# Shaping a minibinder against a DUF493 protein

The target is a DUF493 domain-containing protein from Chitinibacteraceae. Its binding site spans several β-strands and the neighboring helices and loops, combining hydrophobic surface with charged and polar side chains.

Target sequence: MTKTTSPQSLPASARLEDLLDFPALIPAKAVSHKGVARDEFHTALLELTILHVPGFHGELISIRESSSGNYYSATLSVTVETADQFRALDAALRAHPLVKLVL

The binder is a helical protein of 75 residues that meets this site mainly through its first and third helices.

Starting sequence: SPDEKIVKLILVVFLYIMGRVEKPKEKKIYKKYLKKLLKQIKKNSDAKENVKKMLDLIDDLNEELMELKEIEEAN

Here is the predicted structure of the unmutated complex.
Amino acid sequence: MTKTTSPQSLPASARLEDLLDFPALIPAKAVSHKGVARDEFHTALLELTILHVPGFHGELISIRESSSGNYYSATLSVTVETADQFRALDAALRAHPLVKLVL
Amino acid sequence: SPDEKIVKLILVVFLYIMGRVEKPKEKKIYKKYLKKLLKQIKKNSDAKENVKKMLDLIDDLNEELMELKEIEEAN
């Protein structure tokens, strides 16, 4: 059951440390740019995520083609130990040349 | 259960990211999908199914965001 004390909106100053208990298993989403090859995307995500999440391996990445068929959406099953680790991974994914979106 | 924890995590991360969104057109899209996520959880008590359906909704959200960003980049 998903129960939170105030799920409808969070103040802009809310800290991730205040909202989550770590370690946290987060199904992170990364979306490729158009025209990126599936294997190229997989390799890039694996190499990047291993730098941030010790013990991460390729079986923890699930890739599917978008409904439009124009790009790939990856789900990364990451276990992060701290909010700083999550923010660092998030920033690295958003900065990667093959990655268009991160959620 | 582990799946119930994942449902809560998806919601918390979603709310955190939505609170950081500054562009009004993007924020409107996030708010639309927050309503869809909450409806999914309310209508179904099966946490494993909810995780799957919520990740599908996030894929739909990302598709709308991709379309918006391509329009903005083309201009």

All structures and binding effects described here are predicted by computation, not measured. Each mutant is made from, and compared with, the working design, meaning the best sequence so far.

## 1. Methionine 66 to phenylalanine

Met66, on binder helix 3, lies against target Val31, Tyr71, Lys100 and Leu101. Changing it to phenylalanine leaves computed binding about the same, and methionine stays.

The ring keeps only Tyr71 and Lys100 as partners, while binder Glu70 gains a salt bridge to target Lys100. The losses and the gain may cancel.

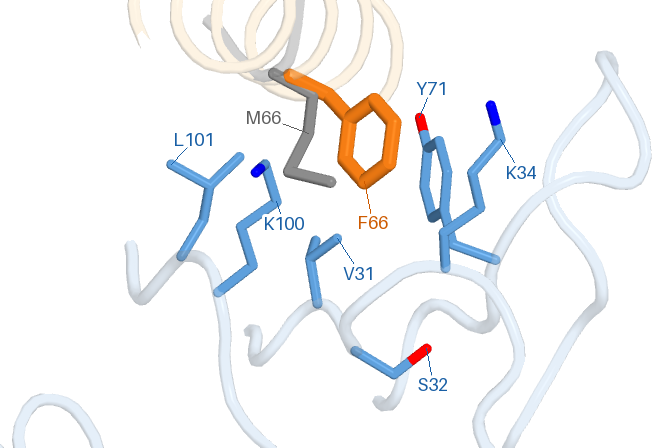
Methionine 66 to phenylalanine, with the old side chain gray, the new one orange, and target residues including Val31, Tyr71, Lys100 and Leu101 blue. In every panel, a dashed line is a polar contact in that particular model; some don't hold up in repeat predictions, and the text doesn't count them.

## 2. Leucine 15 to tryptophan and leucine 61 to tryptophan

Binder Leu15, on helix 1, grazes target Leu10, and binder Leu61, on helix 3, just reaches target Leu103. With tryptophan at both positions, computed binding goes down sharply, and the pair is dropped.

The mutant cannot be placed reliably on the target. One or both rings may be too bulky, but their effects cannot be separated.

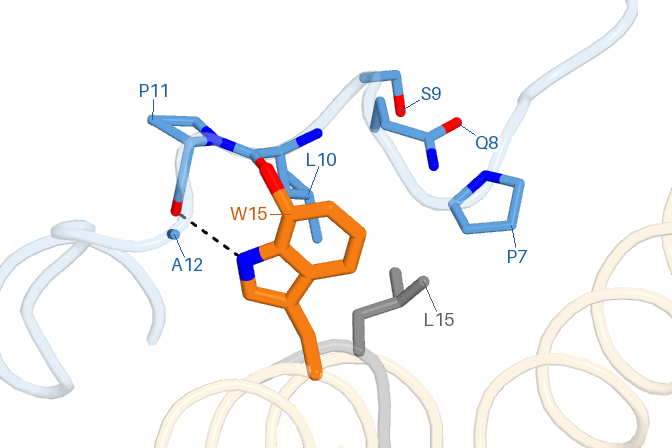
Leucine 15 to tryptophan, beside target residues Pro7 through Ala12.

## 3. Valine 12 to isoleucine and arginine 20 to glutamine

On binder helix 1, Val12 touches target Leu19 and Leu20, while Arg20 hydrogen-bonds to the backbone of target Ala12 and Ala14. Together these changes leave expected affinity essentially level, so the working design stands.

Ile12 keeps both leucine contacts, whereas Gln20 has no lasting partner. The arginine's hydrogen bonds may contribute little, unless isoleucine offsets their loss.

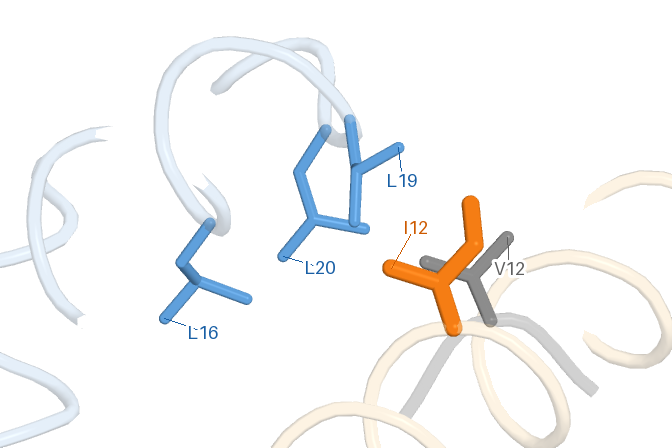
Valine 12 to isoleucine, with target Leu16, Leu19 and Leu20.

## 4. Leucine 65 to valine

Leu65, on binder helix 3, rests against Leu101 in a target strand. Valine here is expected to enhance affinity, and this mutant becomes the working design.

Val65 still touches Leu101, and binder Phe14 now meets target Leu103. The shorter side chain may let the helices settle more favorably against this hydrophobic surface.

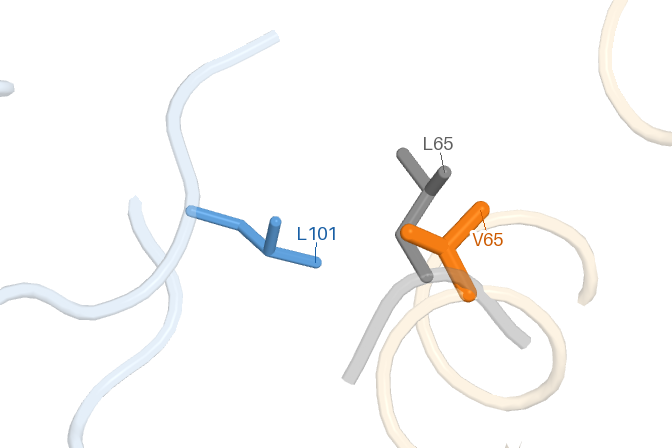
Leucine 65 to valine, next to target Leu101.

## 5. Aspartate 59 to tyrosine

Asp59, on binder helix 3, forms salt bridges with target Lys29 and Arg64 and a hydrogen bond with target Ser73. Tyrosine is expected to reduce affinity greatly and is not kept.

No dependable bound arrangement emerges. A large, neutral ring is probably a poor substitute for a compact carboxylate between positive side chains.

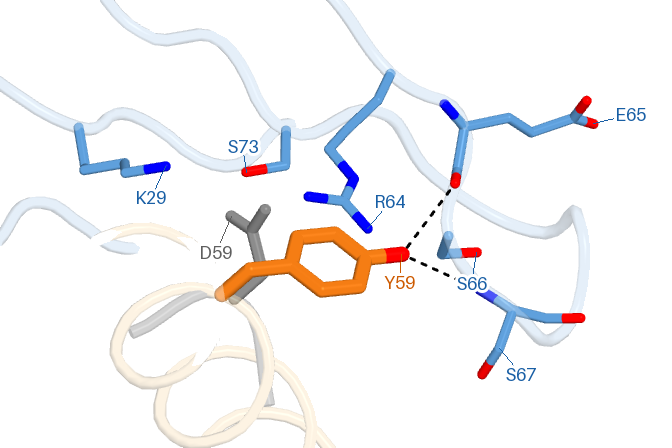
Aspartate 59 to tyrosine, near target Lys29, Arg64 and Ser73.

## 6. Aspartate 59 to arginine

Arginine now replaces binder Asp59, the partner of target Lys29, Arg64 and Ser73. Computed binding goes far down, and aspartate stays.

The binder's placement is uncertain, but reversing the charge would plausibly turn attraction to the target's lysine and arginine into repulsion.

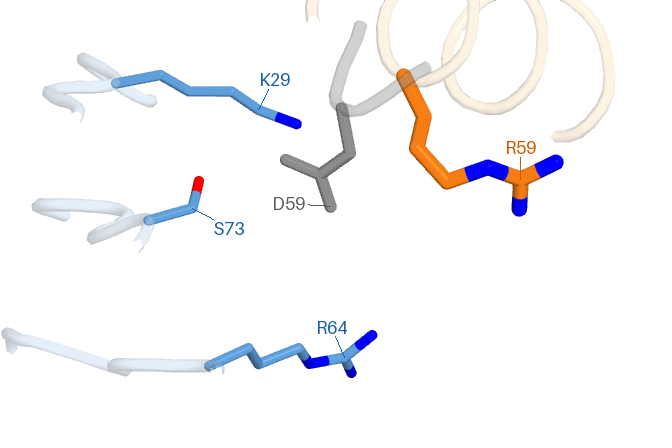
Aspartate 59 to arginine, with target Lys29, Arg64 and Ser73.

## 7. Aspartate 59 to leucine

This mutant puts leucine where binder Asp59 engages target Lys29, Arg64 and Ser73. A large reduction in affinity is expected, so the change is set aside.

The model finds no convincing complex. Leucine branches much as aspartate does, which suggests that shape cannot stand in for charge and hydrogen bonding.

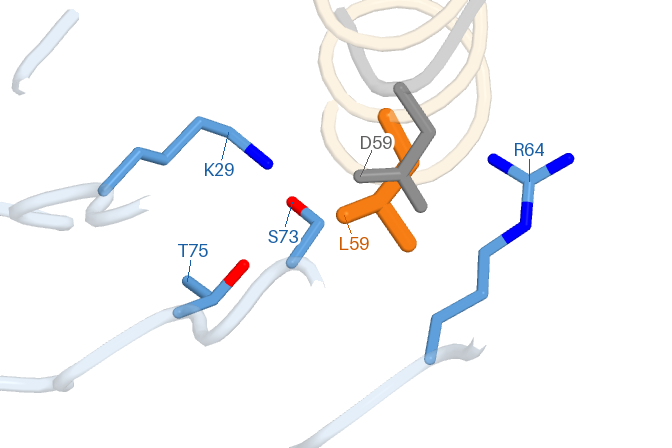
Aspartate 59 to leucine, among target Lys29, Arg64, Ser73 and Thr75.

## 8. Aspartate 59 to phenylalanine and glutamate 73 to asparagine

Two acidic residues on binder helix 3 change together: Asp59, which contacts target Lys29, Arg64 and Ser73, and Glu73, which pairs with target Lys100. Computed binding goes down steeply, and neither change is retained.

The new contacts cannot be trusted. Losing Asp59 could explain the whole result, so the importance of Glu73 remains open.

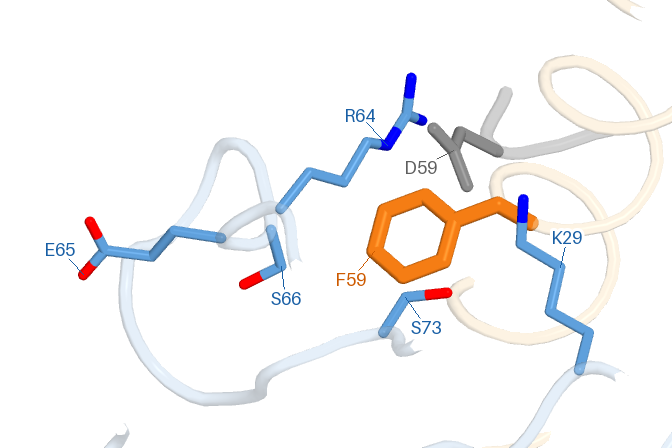
Aspartate 59 to phenylalanine, near target Lys29, Arg64 and Ser73.

## 9. Valine 12 to leucine

Binder Val12 sits against target Leu19 and Leu20. Leucine at this position is expected to reduce affinity, and the working design keeps valine.

Leu12 reaches the same partners, but binder Leu9 loses contact with target Leu25. The longer side chain, branching farther from the backbone, may nudge helix 1 out of place.

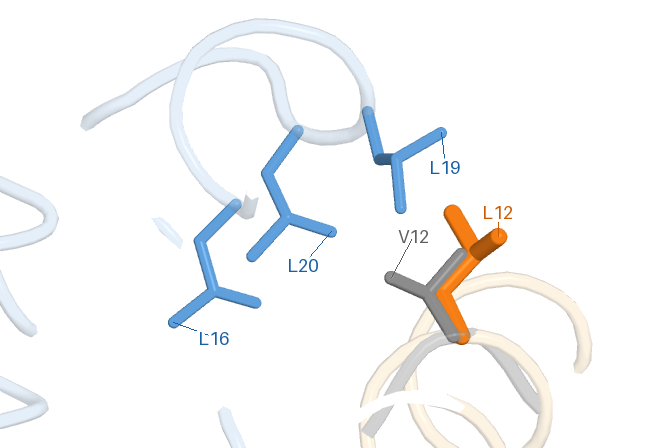
Valine 12 to leucine, beside target Leu16, Leu19 and Leu20.

## 10. Valine 12 to methionine and methionine 18 to glutamine

On binder helix 1, Val12 contacts target Leu19 and Leu20, while Met18 has no consistent target partner. Computed binding goes down with these changes, and both are discarded.

Met12 retains the leucine contacts and Gln18 remains unengaged, but binder Phe14 leaves target Leu103. Extra length at position 12 may again disturb the helix, although glutamine could also contribute.

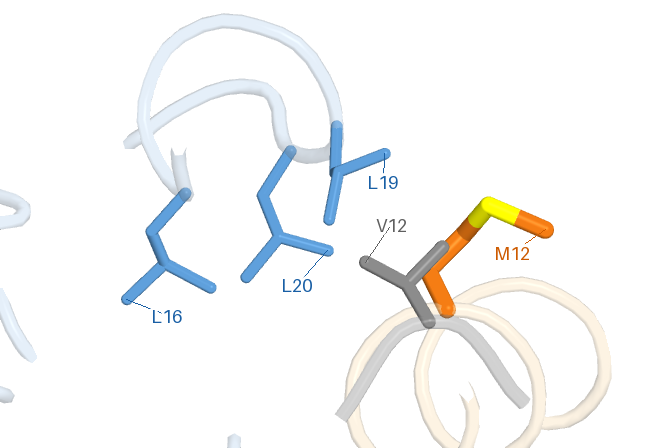
Valine 12 to methionine, with target Leu16, Leu19 and Leu20.

## 11. Arginine 20 to valine

In the working design, Arg20 on binder helix 1 leans against Ala12 in a target loop. Changing it to valine is expected to reduce affinity, so the mutant is not adopted.

Val20 makes no persistent target contact. Neither did glutamine in mutant 3, so lost contact alone is a doubtful explanation. Valine's weaker tendency to form a helix may matter.

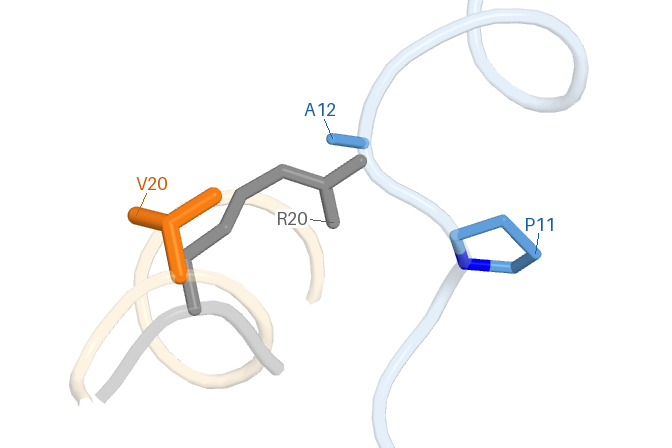
Arginine 20 to valine, near target Pro11 and Ala12.

## 12. Glutamate 63 to histidine

Glu63, on binder helix 3, hydrogen-bonds to both the backbone and the side chain of target Ser67. Histidine sends computed binding far down, and glutamate is retained.

His63 bonds to target Tyr71 instead, and binder Phe14 loses target Leu103. The flexible carboxylate seems to hold the serine's loop in a way the ring cannot.

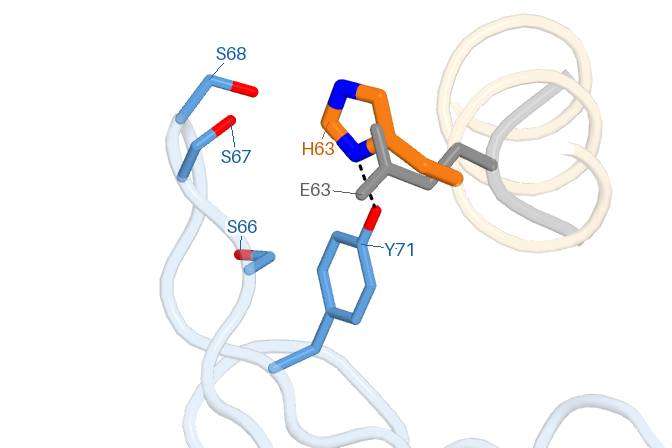
Glutamate 63 to histidine, with target Ser66, Ser67, Ser68 and Tyr71.

## 13. Valine 12 to arginine

Arginine takes the place of binder Val12, beside target Leu19 and Leu20. Computed binding goes down, leaving the working design as it was.

Arg12 touches Leu19 and hydrogen-bonds to its backbone but gives up Leu20. Binder Val13 trades target Ile26 and Phe86 for Leu20, and binder Phe14 loses target Leu103. The new bond apparently fails to repay the disrupted hydrophobic packing.

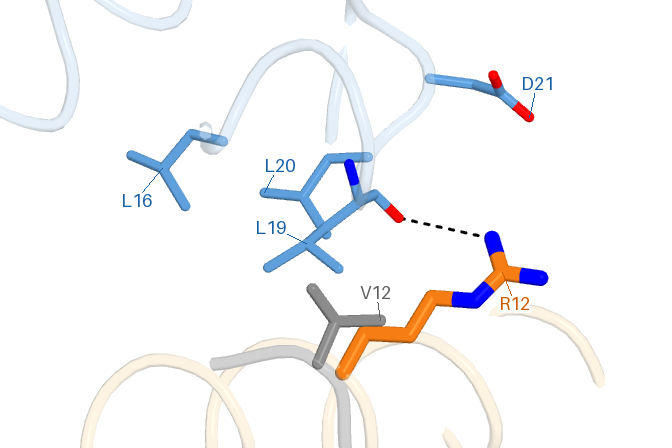
Valine 12 to arginine, among target Leu16, Leu19, Leu20 and Asp21.

## 14. Asparagine 62 to histidine

Asn62, on binder helix 3, lies against target Val31 and Leu101. The change to histidine is expected to reduce affinity and is not carried forward.

His62 keeps those neighbors and adds target Lys29 and Leu103. The contacts do not explain the decline, though crowding near Lys29 is possible. Touching more of the target need not mean fitting it better.

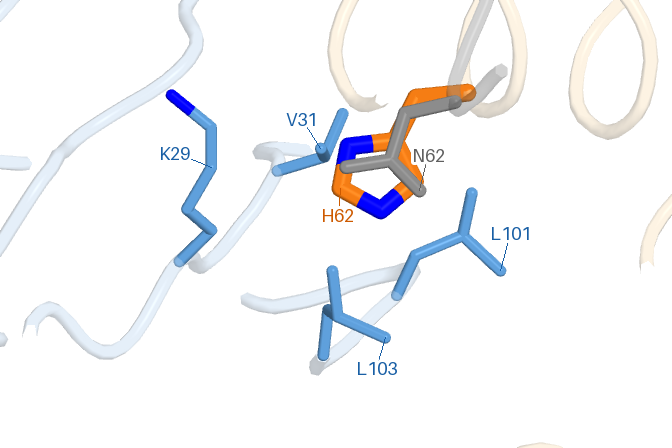
Asparagine 62 to histidine, with target Lys29, Val31, Leu101 and Leu103.

## 15. Lysine 27 to proline

Lys27, on binder helix 2, has no regular contact with the target. With proline here, computed binding goes down drastically, and lysine stays.

No reliable binding geometry is found. Proline lacks the backbone amide hydrogen used in helical hydrogen bonds, so it may distort the fold that positions the other helices.

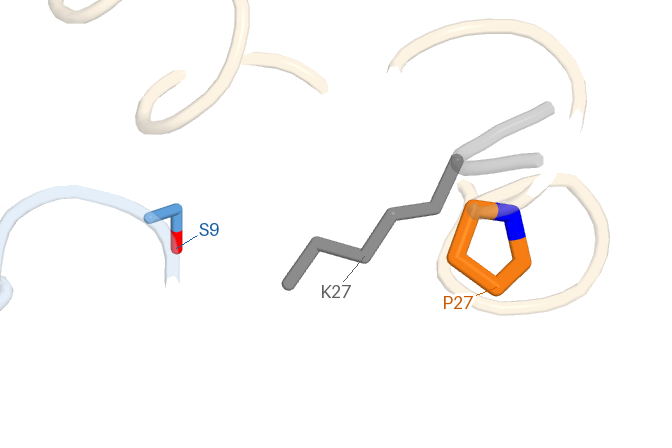
Lysine 27 to proline, overlaid on the earlier design's pose, with target Ser9.

## 16. Aspartate 59 to asparagine

Binder Asp59, which joins target Lys29, Arg64 and Ser73, is changed to its amide counterpart. This is expected to reduce affinity severely, and the working design keeps aspartate.

The bound position is again unresolved. Because asparagine preserves size and can still hydrogen-bond, this mutant is the clearest sign that the negative charge matters.

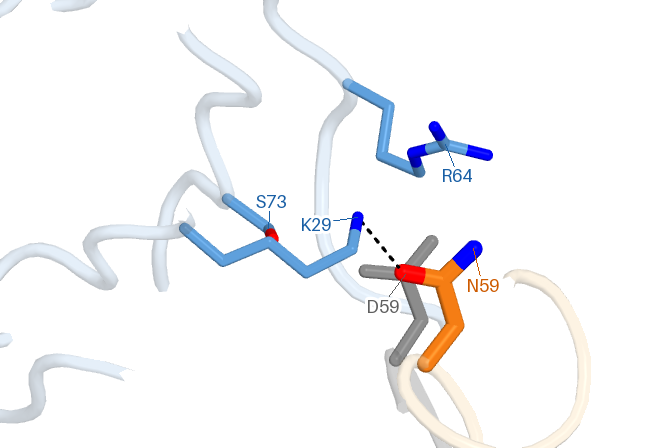
Aspartate 59 to asparagine, beside target Lys29, Arg64 and Ser73.

## 17. Arginine 20 to lysine and lysine 31 to glutamate

Binder Arg20 touches target Ala12, while Lys31, on binder helix 2, has no stable partner on the target. Computed binding goes up, and both changes enter the working design.

Lys20 lightly contacts target Asp90 and Arg94, and Glu31 stays unengaged. Lysine may benefit from the aspartate's charge, or glutamate may improve the binder's own charge balance. Neither change can be credited alone.

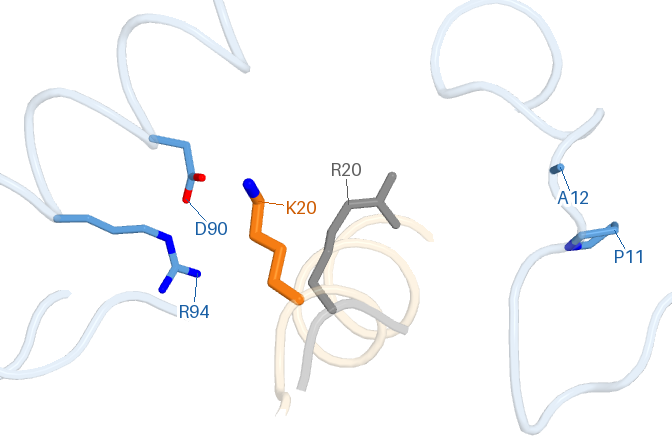
Arginine 20 to lysine, with target Pro11, Ala12, Asp90 and Arg94.

## 18. Tyrosine 30 to tryptophan and aspartate 59 to alanine

Tyr30, on binder helix 2, brushes target Leu103, and binder Asp59 holds target Lys29, Arg64 and Ser73. The two changes are expected to reduce affinity greatly, and neither is kept.

The complex is too uncertain to interpret. Removing the carboxylate is probably sufficient cause, so little can be concluded about tryptophan.

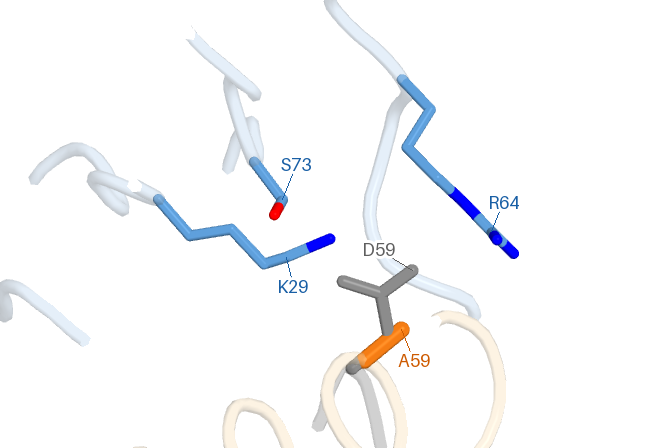
Aspartate 59 to alanine, with target Lys29, Arg64 and Ser73.

## 19. Leucine 9 to asparagine

Leu9, on binder helix 1, nestles among target Leu20, Ala24, Leu25 and Ile26. With asparagine here, computed binding goes up sharply, and the mutant becomes the working design.

Asn9 still touches Leu20 and now hydrogen-bonds to the backbone of Leu25. Binder Lys8 gains a salt bridge to target Asp21, and binder Leu61 settles against target Leu103. Even a strand with hydrophobic side chains has a polar backbone, and bonding to it probably helps seat the binder.

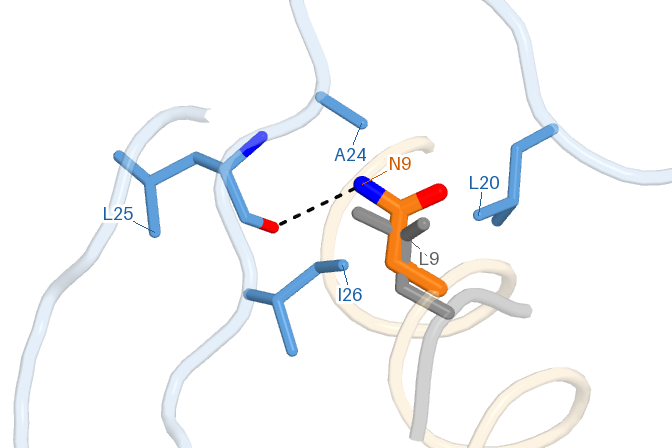
Leucine 9 to asparagine, among target Leu20, Ala24, Leu25 and Ile26.

## What the target wants

Mutant 19 is the best design overall. It carries leucine 9 to asparagine, arginine 20 to lysine, lysine 31 to glutamate and leucine 65 to valine. Its interface is confidently modelled, and its computed binding is far above that of the starting design.

Final sequence: SPDEKIVKNILVVFLYIMGKVEKPKEKKIYEKYLKKLLKQIKKNSDAKENVKKMLDLIDDLNEEVMELKEIEEAN

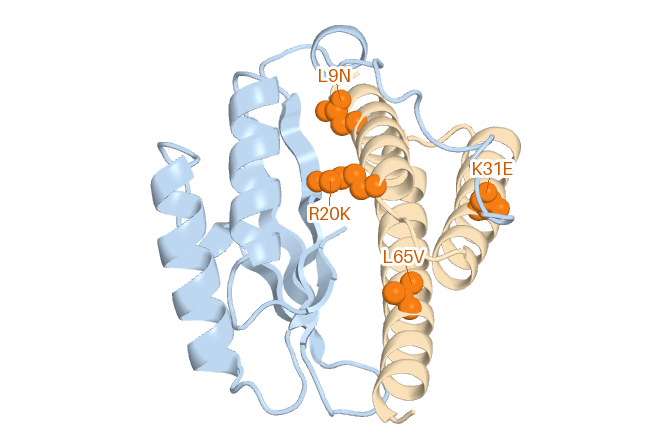
The final complex, with the target pale blue, the binder pale orange, and side chains that differ from the start as orange spheres.

On binder helix 3, the predictions strongly favor aspartate at position 59, facing target Lys29, Arg64 and Ser73, and glutamate at 63, bonding to target Ser67. Beside target Leu101 they prefer compact side chains, asparagine at 62 and valine at 65, while position 66 accepts methionine or phenylalanine.

On binder helix 1, they favor asparagine at position 9 to engage the target backbone, and a β-branched hydrophobic residue at 12, valine or perhaps isoleucine, against target Leu19 and Leu20. Binder Lys20, which forms a salt bridge with target Asp90 in the final model despite the like charge of nearby Arg94, is favored in combination with binder Glu31.

The predictions argue against removing the negative charge at binder position 59, and against longer side chains at 12, valine at 20, histidine at 62 or 63, paired tryptophans at 15 and 61, and proline at 27 in the supporting helix.